# Antibody swaps against an HMA domain-containing protein

The target is an HMA (heavy-metal-associated) domain-containing protein. Its modelled binding site spans a helix, rich in acidic residues but also bearing an arginine, and the neighbouring loops and strand.

Target sequence: MSIEFQVPDMTCGHCVKTITGAVNQAAPGATVTVDLPTHRVTVTGADDADKIEDAIRDAGYQPLPV

Starting antibody Fv, heavy and light chains: VH: QVQLVQSGAEVKKPGASVKVSCKGSGYDFEDSQIHWVRQAPGQRLEWIGEITIKALRARYNQKFKGRVTLTVDISASTAYMELSSLRSEDTAVYYCARDGKDIYAFDIWGQGTLVTVSS VL: DVVMTQSPLSLPVTPGEPASISCRSSQSLLRLSGKYRLNWYLQKPGQSPQLLIYGASNRASGVPDRFSGSGSGTDFTLKISRVEAEDVGVYYCMQDLGIIFTFGQGTKVEIK

Folding the sequences together gives this model.
Amino acid sequence: MSIEFQVPDMTCGHCVKTITGAVNQAAPGATVTVDLPTHRVTVTGADDADKIEDAIRDAGYQPLPV
Amino acid sequence: QVQLVQSGAEVKKPGASVKVSCKGSGYDFEDSQIHWVRQAPGQRLEWIGEITIKALRARYNQKFKGRVTLTVDISASTAYMELSSLRSEDTAVYYCARDGKDIYAFDIWGQGTLVTVSS
Amino acid sequence: DVVMTQSPLSLPVTPGEPASISCRSSQSLLRLSGKYRLNWYLQKPGQSPQLLIYGASNRASGVPDRFSGSGSGTDFTLKISRVEAEDVGVYYCMQDLGIIFTFGQGTKVEIK
Repeated sequence: MSIEFQVPDMTCGHCVKTITGAVNQAAPGATVTVDLPTHRVTVTGADDADKIEDAIRDAGYQPLPV
Repeated sequence: QVQLVQSGAEVKKPGASVKVSCKGSGYDFEDSQIHWVRQAPGQRLEWIGEITIKALRARYNQKFKGRVTLTVDISASTAYMELSSLRSEDTAVYYCARDGKDIYAFDIWGQGTLVTVSS
Repeated sequence: DVVMTQSPLSLPVTPGEPASISCRSSQSLLRLSGKYRLNWYLQKPGQSPQLLIYGASNRASGVPDRFSGSGSGTDFTLKISRVEAEDVGVYYCMQDLGIIFTFGQGTKVEIK
């Protein structure tokens, strides 16, 4: 099962590290895959999409569920 | 004892700018988001934007983007909202509010700052 | 934008009687978890807003149990089981889907 977000304001490597850290804290053991050119964050091994969305929002980014 | 205390009322001329402060106390200010909301006389509440303090990142209602700047001084536990190019329709009470992270609602509000724009 | 529509806009009540306020959103406020991002605020005369209900049905800290929230999808209700004089003011619903936040027009509750 995969949970996907478009994060248009994720534009750099620091953004990727910040978002990955926030998601890992919210969903320990989940796999986070980031495609920076498309601003896409894919999360596998987690079952609470709202918690993941809130973690990205709380990190200061604007996640849009896909 | 958790509170947000705002700066005092302002009277401004059209075309000027205003900067409203919002000082938080009694909680971990850095681990929070501060929202700004205004209420023109007789009108509904209108969301202006938010700042995620730890990240130093602001998001804006597109209606106000270009005229509003949200900033924070973490060492002073104070958030700021600056609104430029003031018009008479910007006359309103401006509130800051904390987003309660686990509840996702504005659980603590400042007392409000009246900004009057008159020629 | 998500439009929030309240009814009634004016609600005169007698102390001790129940009151009910409706809030309708232009789109579903349901999240994938089955929770709703719908909040209720009370603005008493001369005061800043205060949180009453979050997540459609949860009372905020210190809010008396005579206040309750319910609803699903696009239709939400705030109920006051027995109105007290201190309950006067304007009640606002607000959606918090995380992109922008919009408020209803407000419902002015007055004691007769």

All structures and binding outcomes here are computed predictions, not measurements. Numbering runs sequentially along each chain. Antibody residues are marked heavy or light, and each mutant is compared with the parent sequence, the best design up to that point.

## 1. Heavy Arg57→His, light Arg31→Lys

Heavy Arg57 forms a salt bridge with target Asp9 and lies against target Gly60 and Tyr61, while light Arg31 pairs with target Asp50, Glu53 and Asp54. Are these swaps neutral for predicted binding?

No, they are predicted to be detrimental. The mutant cannot be placed reliably on the target. Histidine may lack the reach and charge that suit the target loop, but either swap could be responsible.

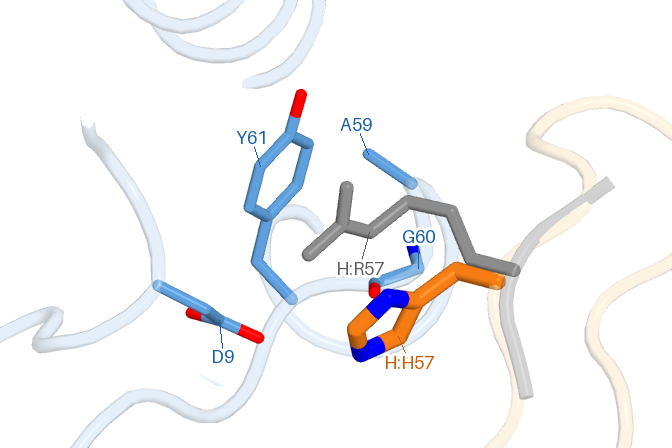
Heavy Arg57→His on the parent's pose, with the old side chain gray, the new one orange, and target Asp9, Ala59, Gly60 and Tyr61 blue. Here and below, any dashes link polar atoms that lie close in one sampled model; some don't hold up in repeat predictions, and the text doesn't count them.

## 2. Light Arg37→Leu

Light Arg37 pairs with target Asp54 but sits near the like charge of target Arg57. Should leucine here count as a gain in predicted binding?

No, the mutant is predicted to lose binding, and its position is uncertain. A positive charge beside the acidic helix probably outweighs the local repulsion.

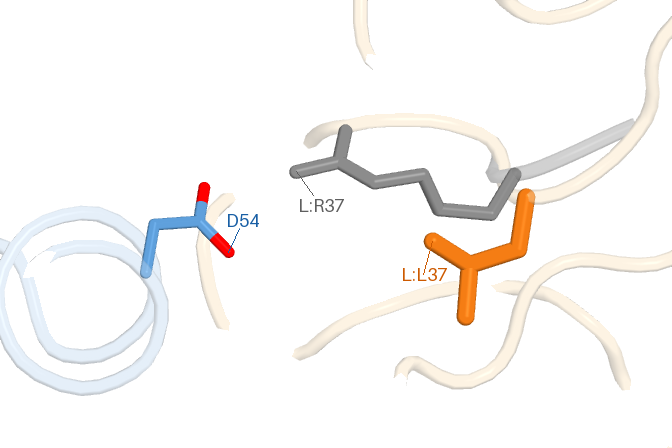
Light Arg37→Leu on the parent's pose, beside target Asp54.

## 3. Heavy Arg59→Thr

Heavy Arg59 rests against target Gln62, also near target Arg57. Is the threonine mutant expected to bind at least as well as the parent sequence?

No, its predicted binding falls short. No dependable complex emerges, but threonine may be too short to reach the target loop.

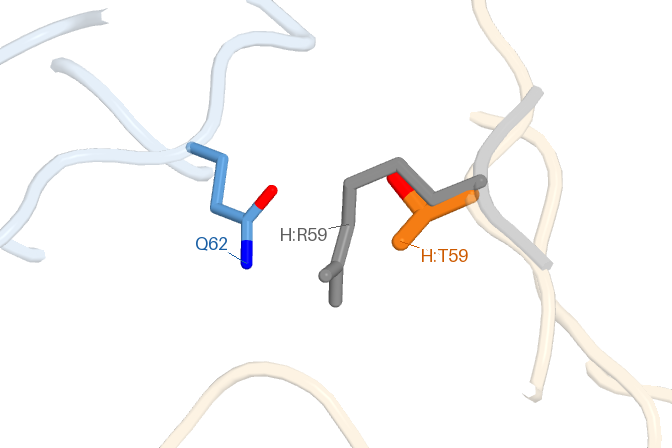
Heavy Arg59→Thr on the parent's pose, beside target Gln62.

## 4. Heavy Arg59→Tyr, heavy Tyr104→Asp, light Arg31→Lys

Heavy Arg59 touches target Gln62, heavy Tyr104 lies against target Asp54 and Asp58, and light Arg31 pairs with the helix's acids. Is this combination neutral?

No, it harms predicted binding and leaves the pose unresolved. Aspartate at heavy 104 would plausibly repel the target's aspartates, though its effect is not isolated.

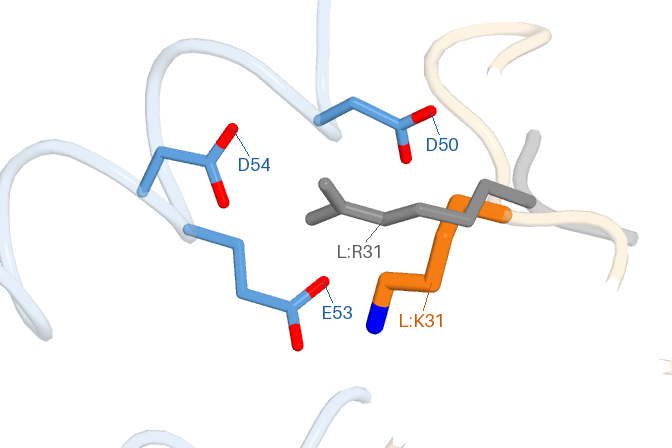
Light Arg31→Lys on the parent's pose, with target Asp50, Glu53 and Asp54.

## 5. Light Asp96→Thr

Light Asp96 forms a salt bridge with target Arg57. Does threonine bring a gain?

No, predicted binding is about the same, so the parent sequence stays. Light Thr96 makes no lasting contact, but heavy Arg59 gains a hydrogen bond to target Gln62. Heavy Tyr104 settles against target Arg57 and moves its hydrogen bond from target Asp58 to Asp54. These adjustments may offset the lost bridge.

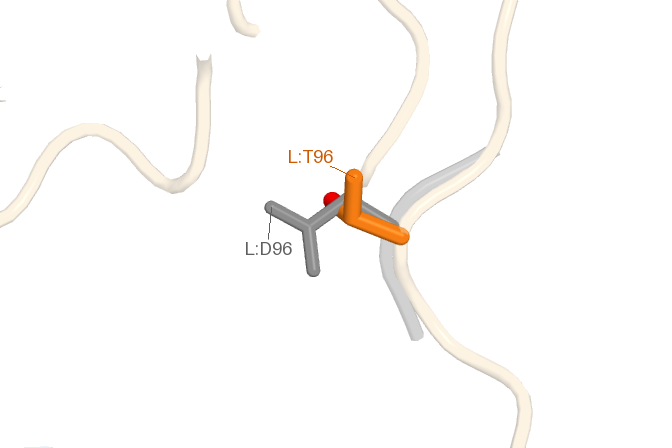
Light Asp96→Thr in the mutant's pose, with no target residue near enough to draw.

## 6. Light Ser33→Asn, Ile100→Thr and Phe101→Tyr

Light Ser33 hydrogen-bonds to target Asp50, light Ile100 has no persistent contact, and light Phe101 leans on target Arg57. Does this mutant at least match the parent sequence?

No, it is predicted to bind less well. With no trustworthy pose, the cause remains open, although asparagine might fit less neatly than serine beside target Asp50.

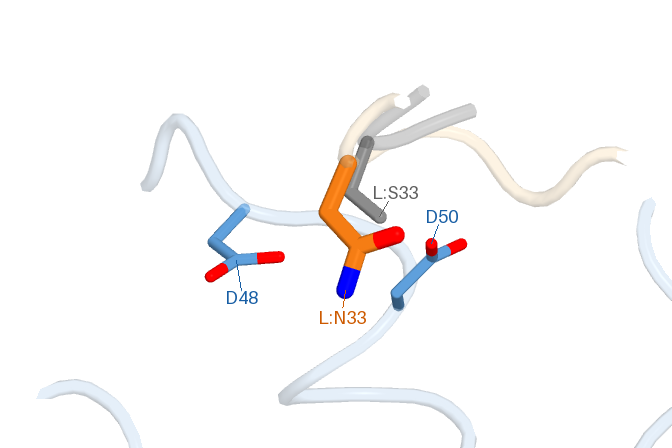
Light Ser33→Asn on the parent's pose, with target Asp48 and Asp50.

## 7. Heavy Gln33→Glu, heavy Lys101→Tyr, light Leu97→Tyr

Heavy Gln33 hydrogen-bonds to the backbone of target Arg57, heavy Lys101 has no stable partner, and light Leu97 grazes target Glu53. Do these swaps leave predicted binding unchanged?

No, predicted binding weakens, and the mutant finds no clear placement. Making the antibody more negative may suit this acidic site poorly, but the added rings could also interfere.

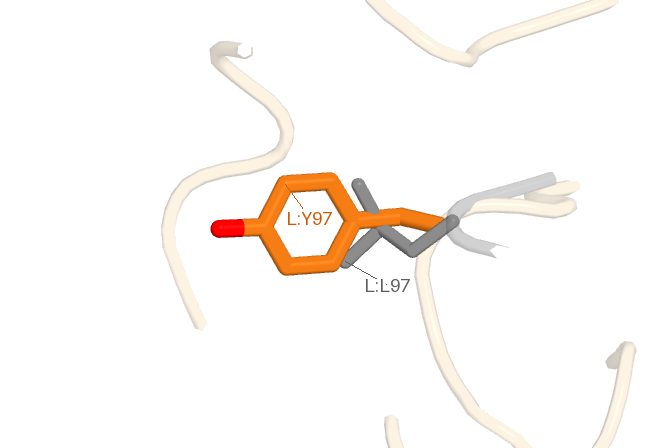
Light Leu97→Tyr on the parent's pose, with no target residue near enough to draw.

## 8. Heavy Asp99→Glu, light Leu30→Glu, light Asp96→Thr

Heavy Asp99 and light Asp96 both pair with target Arg57, while light Leu30 makes no lasting contact. Should this mutant count as a gain?

Yes, the predicted gain is large, and it becomes the parent sequence. The pose shifts: heavy Glu99 keeps the bridge to target Arg57, and heavy Glu50 joins it. Light Thr96 hydrogen-bonds through its backbone to target Gln62, light Glu30 brushes target Pro65, and heavy Arg59 takes over the bridge to target Asp9 from heavy Arg57.

Light Asp96→Thr alone is about neutral, so the gain probably needs at least one of the other swaps, perhaps acting through the new pose.

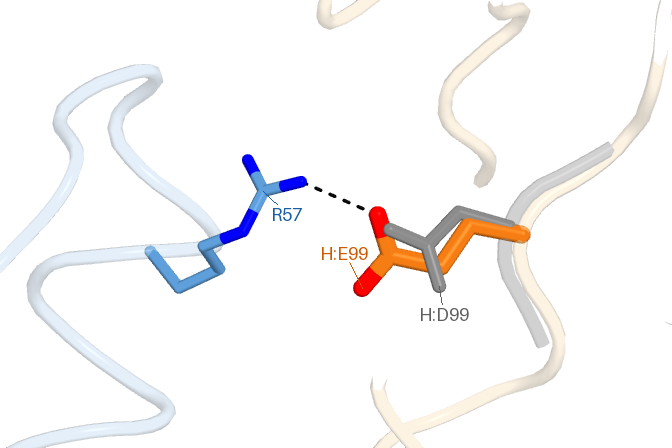
Heavy Asp99→Glu in the mutant's pose, beside target Arg57.

## 9. Heavy Arg57→Tyr, light Arg31→Tyr

Heavy Arg57 now hydrogen-bonds to the backbones of target Asp9 and Gly60, and light Arg31 pairs with target Glu53. Do the tyrosines clear the bar set by the new parent sequence?

No, predicted binding falls far short, with no reliable pose. Tyrosine probably cannot reproduce heavy Arg57's hydrogen bonds, and a bulky ring may fit poorly at either position.

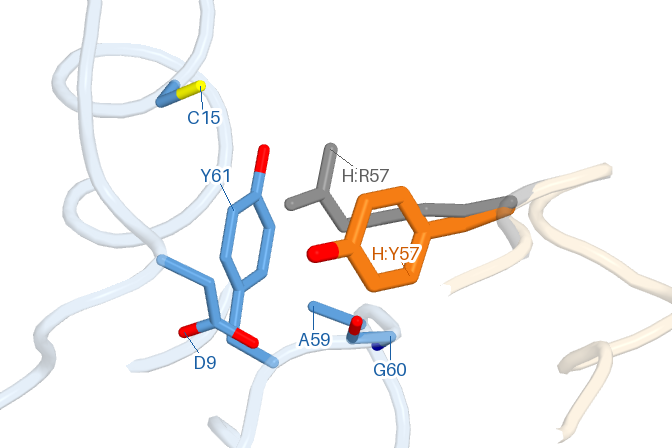
Heavy Arg57→Tyr on the parent's pose, with target Asp9, Gly60 and Tyr61.

## 10. Heavy Glu99→Asp, light Lys35→Arg, light Leu97→Tyr

Heavy Glu99 pairs with target Arg57, and light Lys35 with target Asp50. Light Leu97 rests on target Pro65 and hydrogen-bonds through its backbone to target Gln62. Are these swaps neutral?

No, they are predicted to be highly detrimental. Heavy Asp99 and light Arg35 keep their bridges, but light Tyr97 loses the backbone bond and only skims target Pro65. Bridges from heavy Arg59 to target Asp9 and heavy Lys101 to target Asp58 also disappear. The tyrosine is a plausible cause, though it is not tested alone.

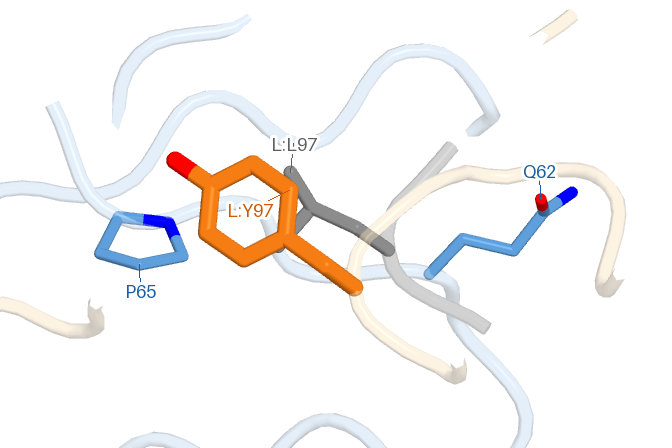
Light Leu97→Tyr with target Gln62 and Pro65.

## 11. Heavy Glu99→Leu and Asp102→Glu

Heavy Glu99 pairs with target Arg57, while heavy Asp102 sits near the like charges of target Asp54 and Asp58. Is this a gain-of-binding mutant?

Yes, it is predicted to gain binding, and both swaps carry forward. Heavy Leu99 only grazes target Arg57, and heavy Glu102 has no consistent contact. Heavy Gln33 gains a hydrogen bond to target Arg57, light Arg31 a bridge to target Asp54, and light Leu32 contact with target Pro65, while heavy Lys101 loses its bridge. Reduced repulsion and the new contacts may outweigh the losses, but neither swap can be credited separately.

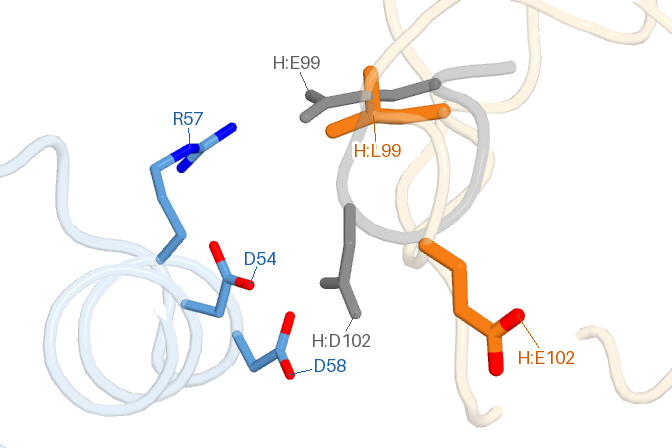
Heavy Asp102→Glu and Glu99→Leu with target Asp54, Arg57 and Asp58.

## 12. Light Arg31→Tyr

Light Arg31 forms salt bridges with target Asp50, Glu53 and Asp54. Is tyrosine expected to do at least as well?

No, predicted binding is far weaker. Light Tyr31 merely brushes target Asp50, Glu53 and Pro65. Across the interface, target Arg57 loses its bridge to heavy Glu50 and a hydrogen bond to heavy Gln33. These losses suggest that the ring disturbs how the whole antibody sits.

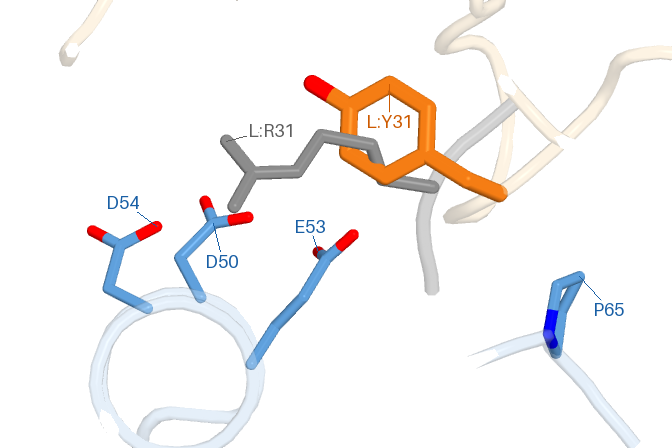
Light Arg31→Tyr with target Asp50, Glu53, Asp54 and Pro65.

## 13. Heavy Gln33→Lys, light Arg31→Thr, light Ile99→Leu

Heavy Gln33 hydrogen-bonds to target Arg57, light Arg31 pairs with the helix's acids, and light Ile99 lies against target Pro8 and Gln62. Is this set neutral?

No, predicted binding drops sharply, and no convincing complex forms. Lysine at heavy 33 might repel target Arg57, but this mutant cannot separate the swaps.

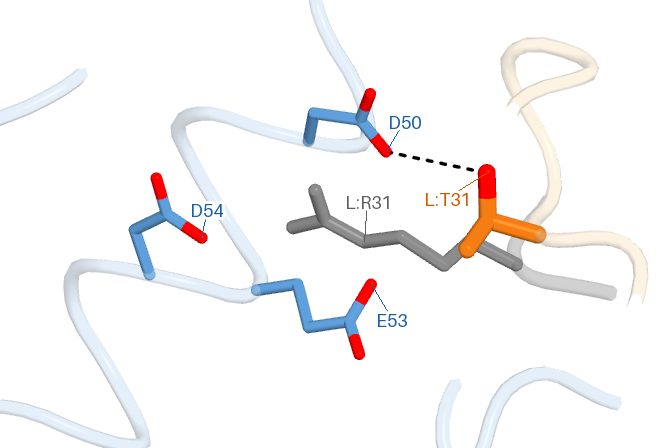
Light Arg31→Thr with target Asp50, Glu53 and Asp54.

## 14. Heavy Arg57→Lys, light Leu32→Gln

Heavy Arg57 bonds to the backbones of target Asp9 and Gly60, while light Leu32 nestles against target Phe5, Ala49 and Pro65. Do these swaps bring a gain?

No, the mutant is predicted to lose binding. Heavy Lys57 keeps the bond to target Gly60 and bridges to target Asp9, but heavy Arg59, light Lys35 and light Arg37 lose salt bridges. Light Gln32 retains only target Ala49. A polar amide probably suits that hydrophobic patch poorly, though the lysine may contribute.

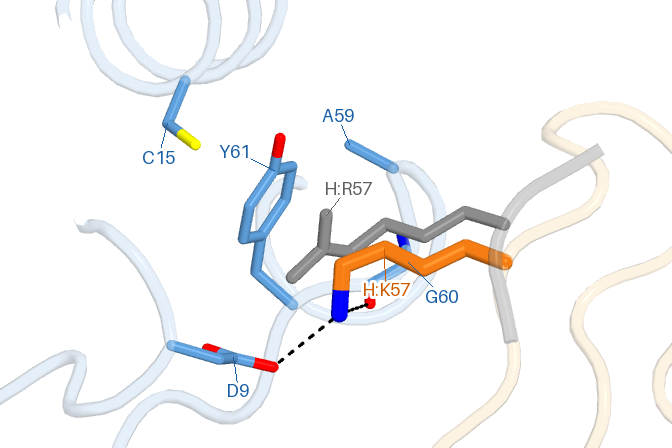
Heavy Arg57→Lys with target Asp9, Gly60 and Tyr61.

## 15. Light Arg31→Thr

Light Arg31 still pairs with target Asp50, Glu53 and Asp54. Does threonine alone clear the parent sequence's bar?

Yes, it surpasses it in predicted binding, and the swap is kept. Light Thr31 only skims target Glu53 and Pro65, while heavy Lys101 regains its bridge to target Asp58 and heavy Tyr104 its hydrogen bond to target Asp54.

The arginine's bridges thus appear dispensable, and a small residue may let the antibody settle where tyrosine does not. Mutant 13's loss probably involves its other swaps.

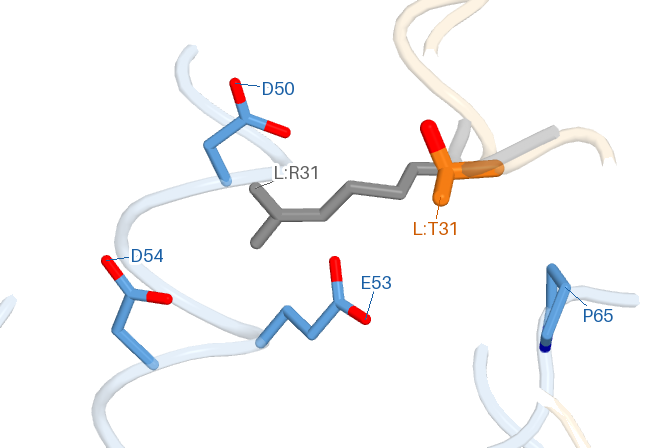
Light Arg31→Thr with target Asp50, Glu53, Asp54 and Pro65.

## What this target wants

Mutant 15 is the best design overall, with far better predicted binding than the start. It carries heavy Asp99→Leu and Asp102→Glu, with light Leu30→Glu, Arg31→Thr and Asp96→Thr.

Final sequence: VH: QVQLVQSGAEVKKPGASVKVSCKGSGYDFEDSQIHWVRQAPGQRLEWIGEITIKALRARYNQKFKGRVTLTVDISASTAYMELSSLRSEDTAVYYCARLGKEIYAFDIWGQGTLVTVSS VL: DVVMTQSPLSLPVTPGEPASISCRSSQSLETLSGKYRLNWYLQKPGQSPQLLIYGASNRASGVPDRFSGSGSGTDFTLKISRVEAEDVGVYYCMQTLGIIFTFGQGTKVEIK

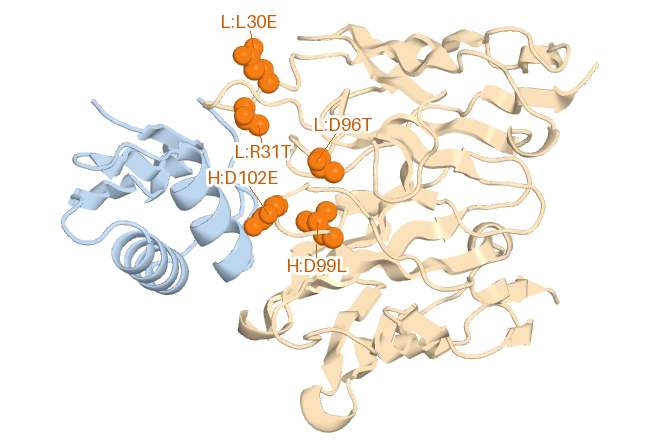
The final complex, with the target pale blue, the antibody pale orange, and side chains that differ from the start as orange spheres.

Along the helix, the predictions favor well-placed positive charges: light Lys35, light Arg37 and heavy Lys101 meet target Asp50, Glu53 and Asp58, respectively. Target Arg57 is held by acidic heavy Glu50, polar heavy Gln33 and aromatic heavy Tyr104, with no apparent need for an acid at heavy 99 or light 96.

At the loops, they favor arginines at heavy 57 and 59, reaching target Asp9 and Gly60 through Gln62. The backbone of light 96 to 98 bonds to target Gln62, while aliphatic light Leu32, Leu97 and Ile99 cover target Phe5, Pro8, Ala49 and Pro65.

They prefer small threonine at light 31, and disfavor tyrosine there, leucine at light 37 and threonine at heavy 59. Combined swaps argue more tentatively against a charge at heavy 33, an acid at heavy 104, a polar residue at light 32 and a bulky ring at light 97.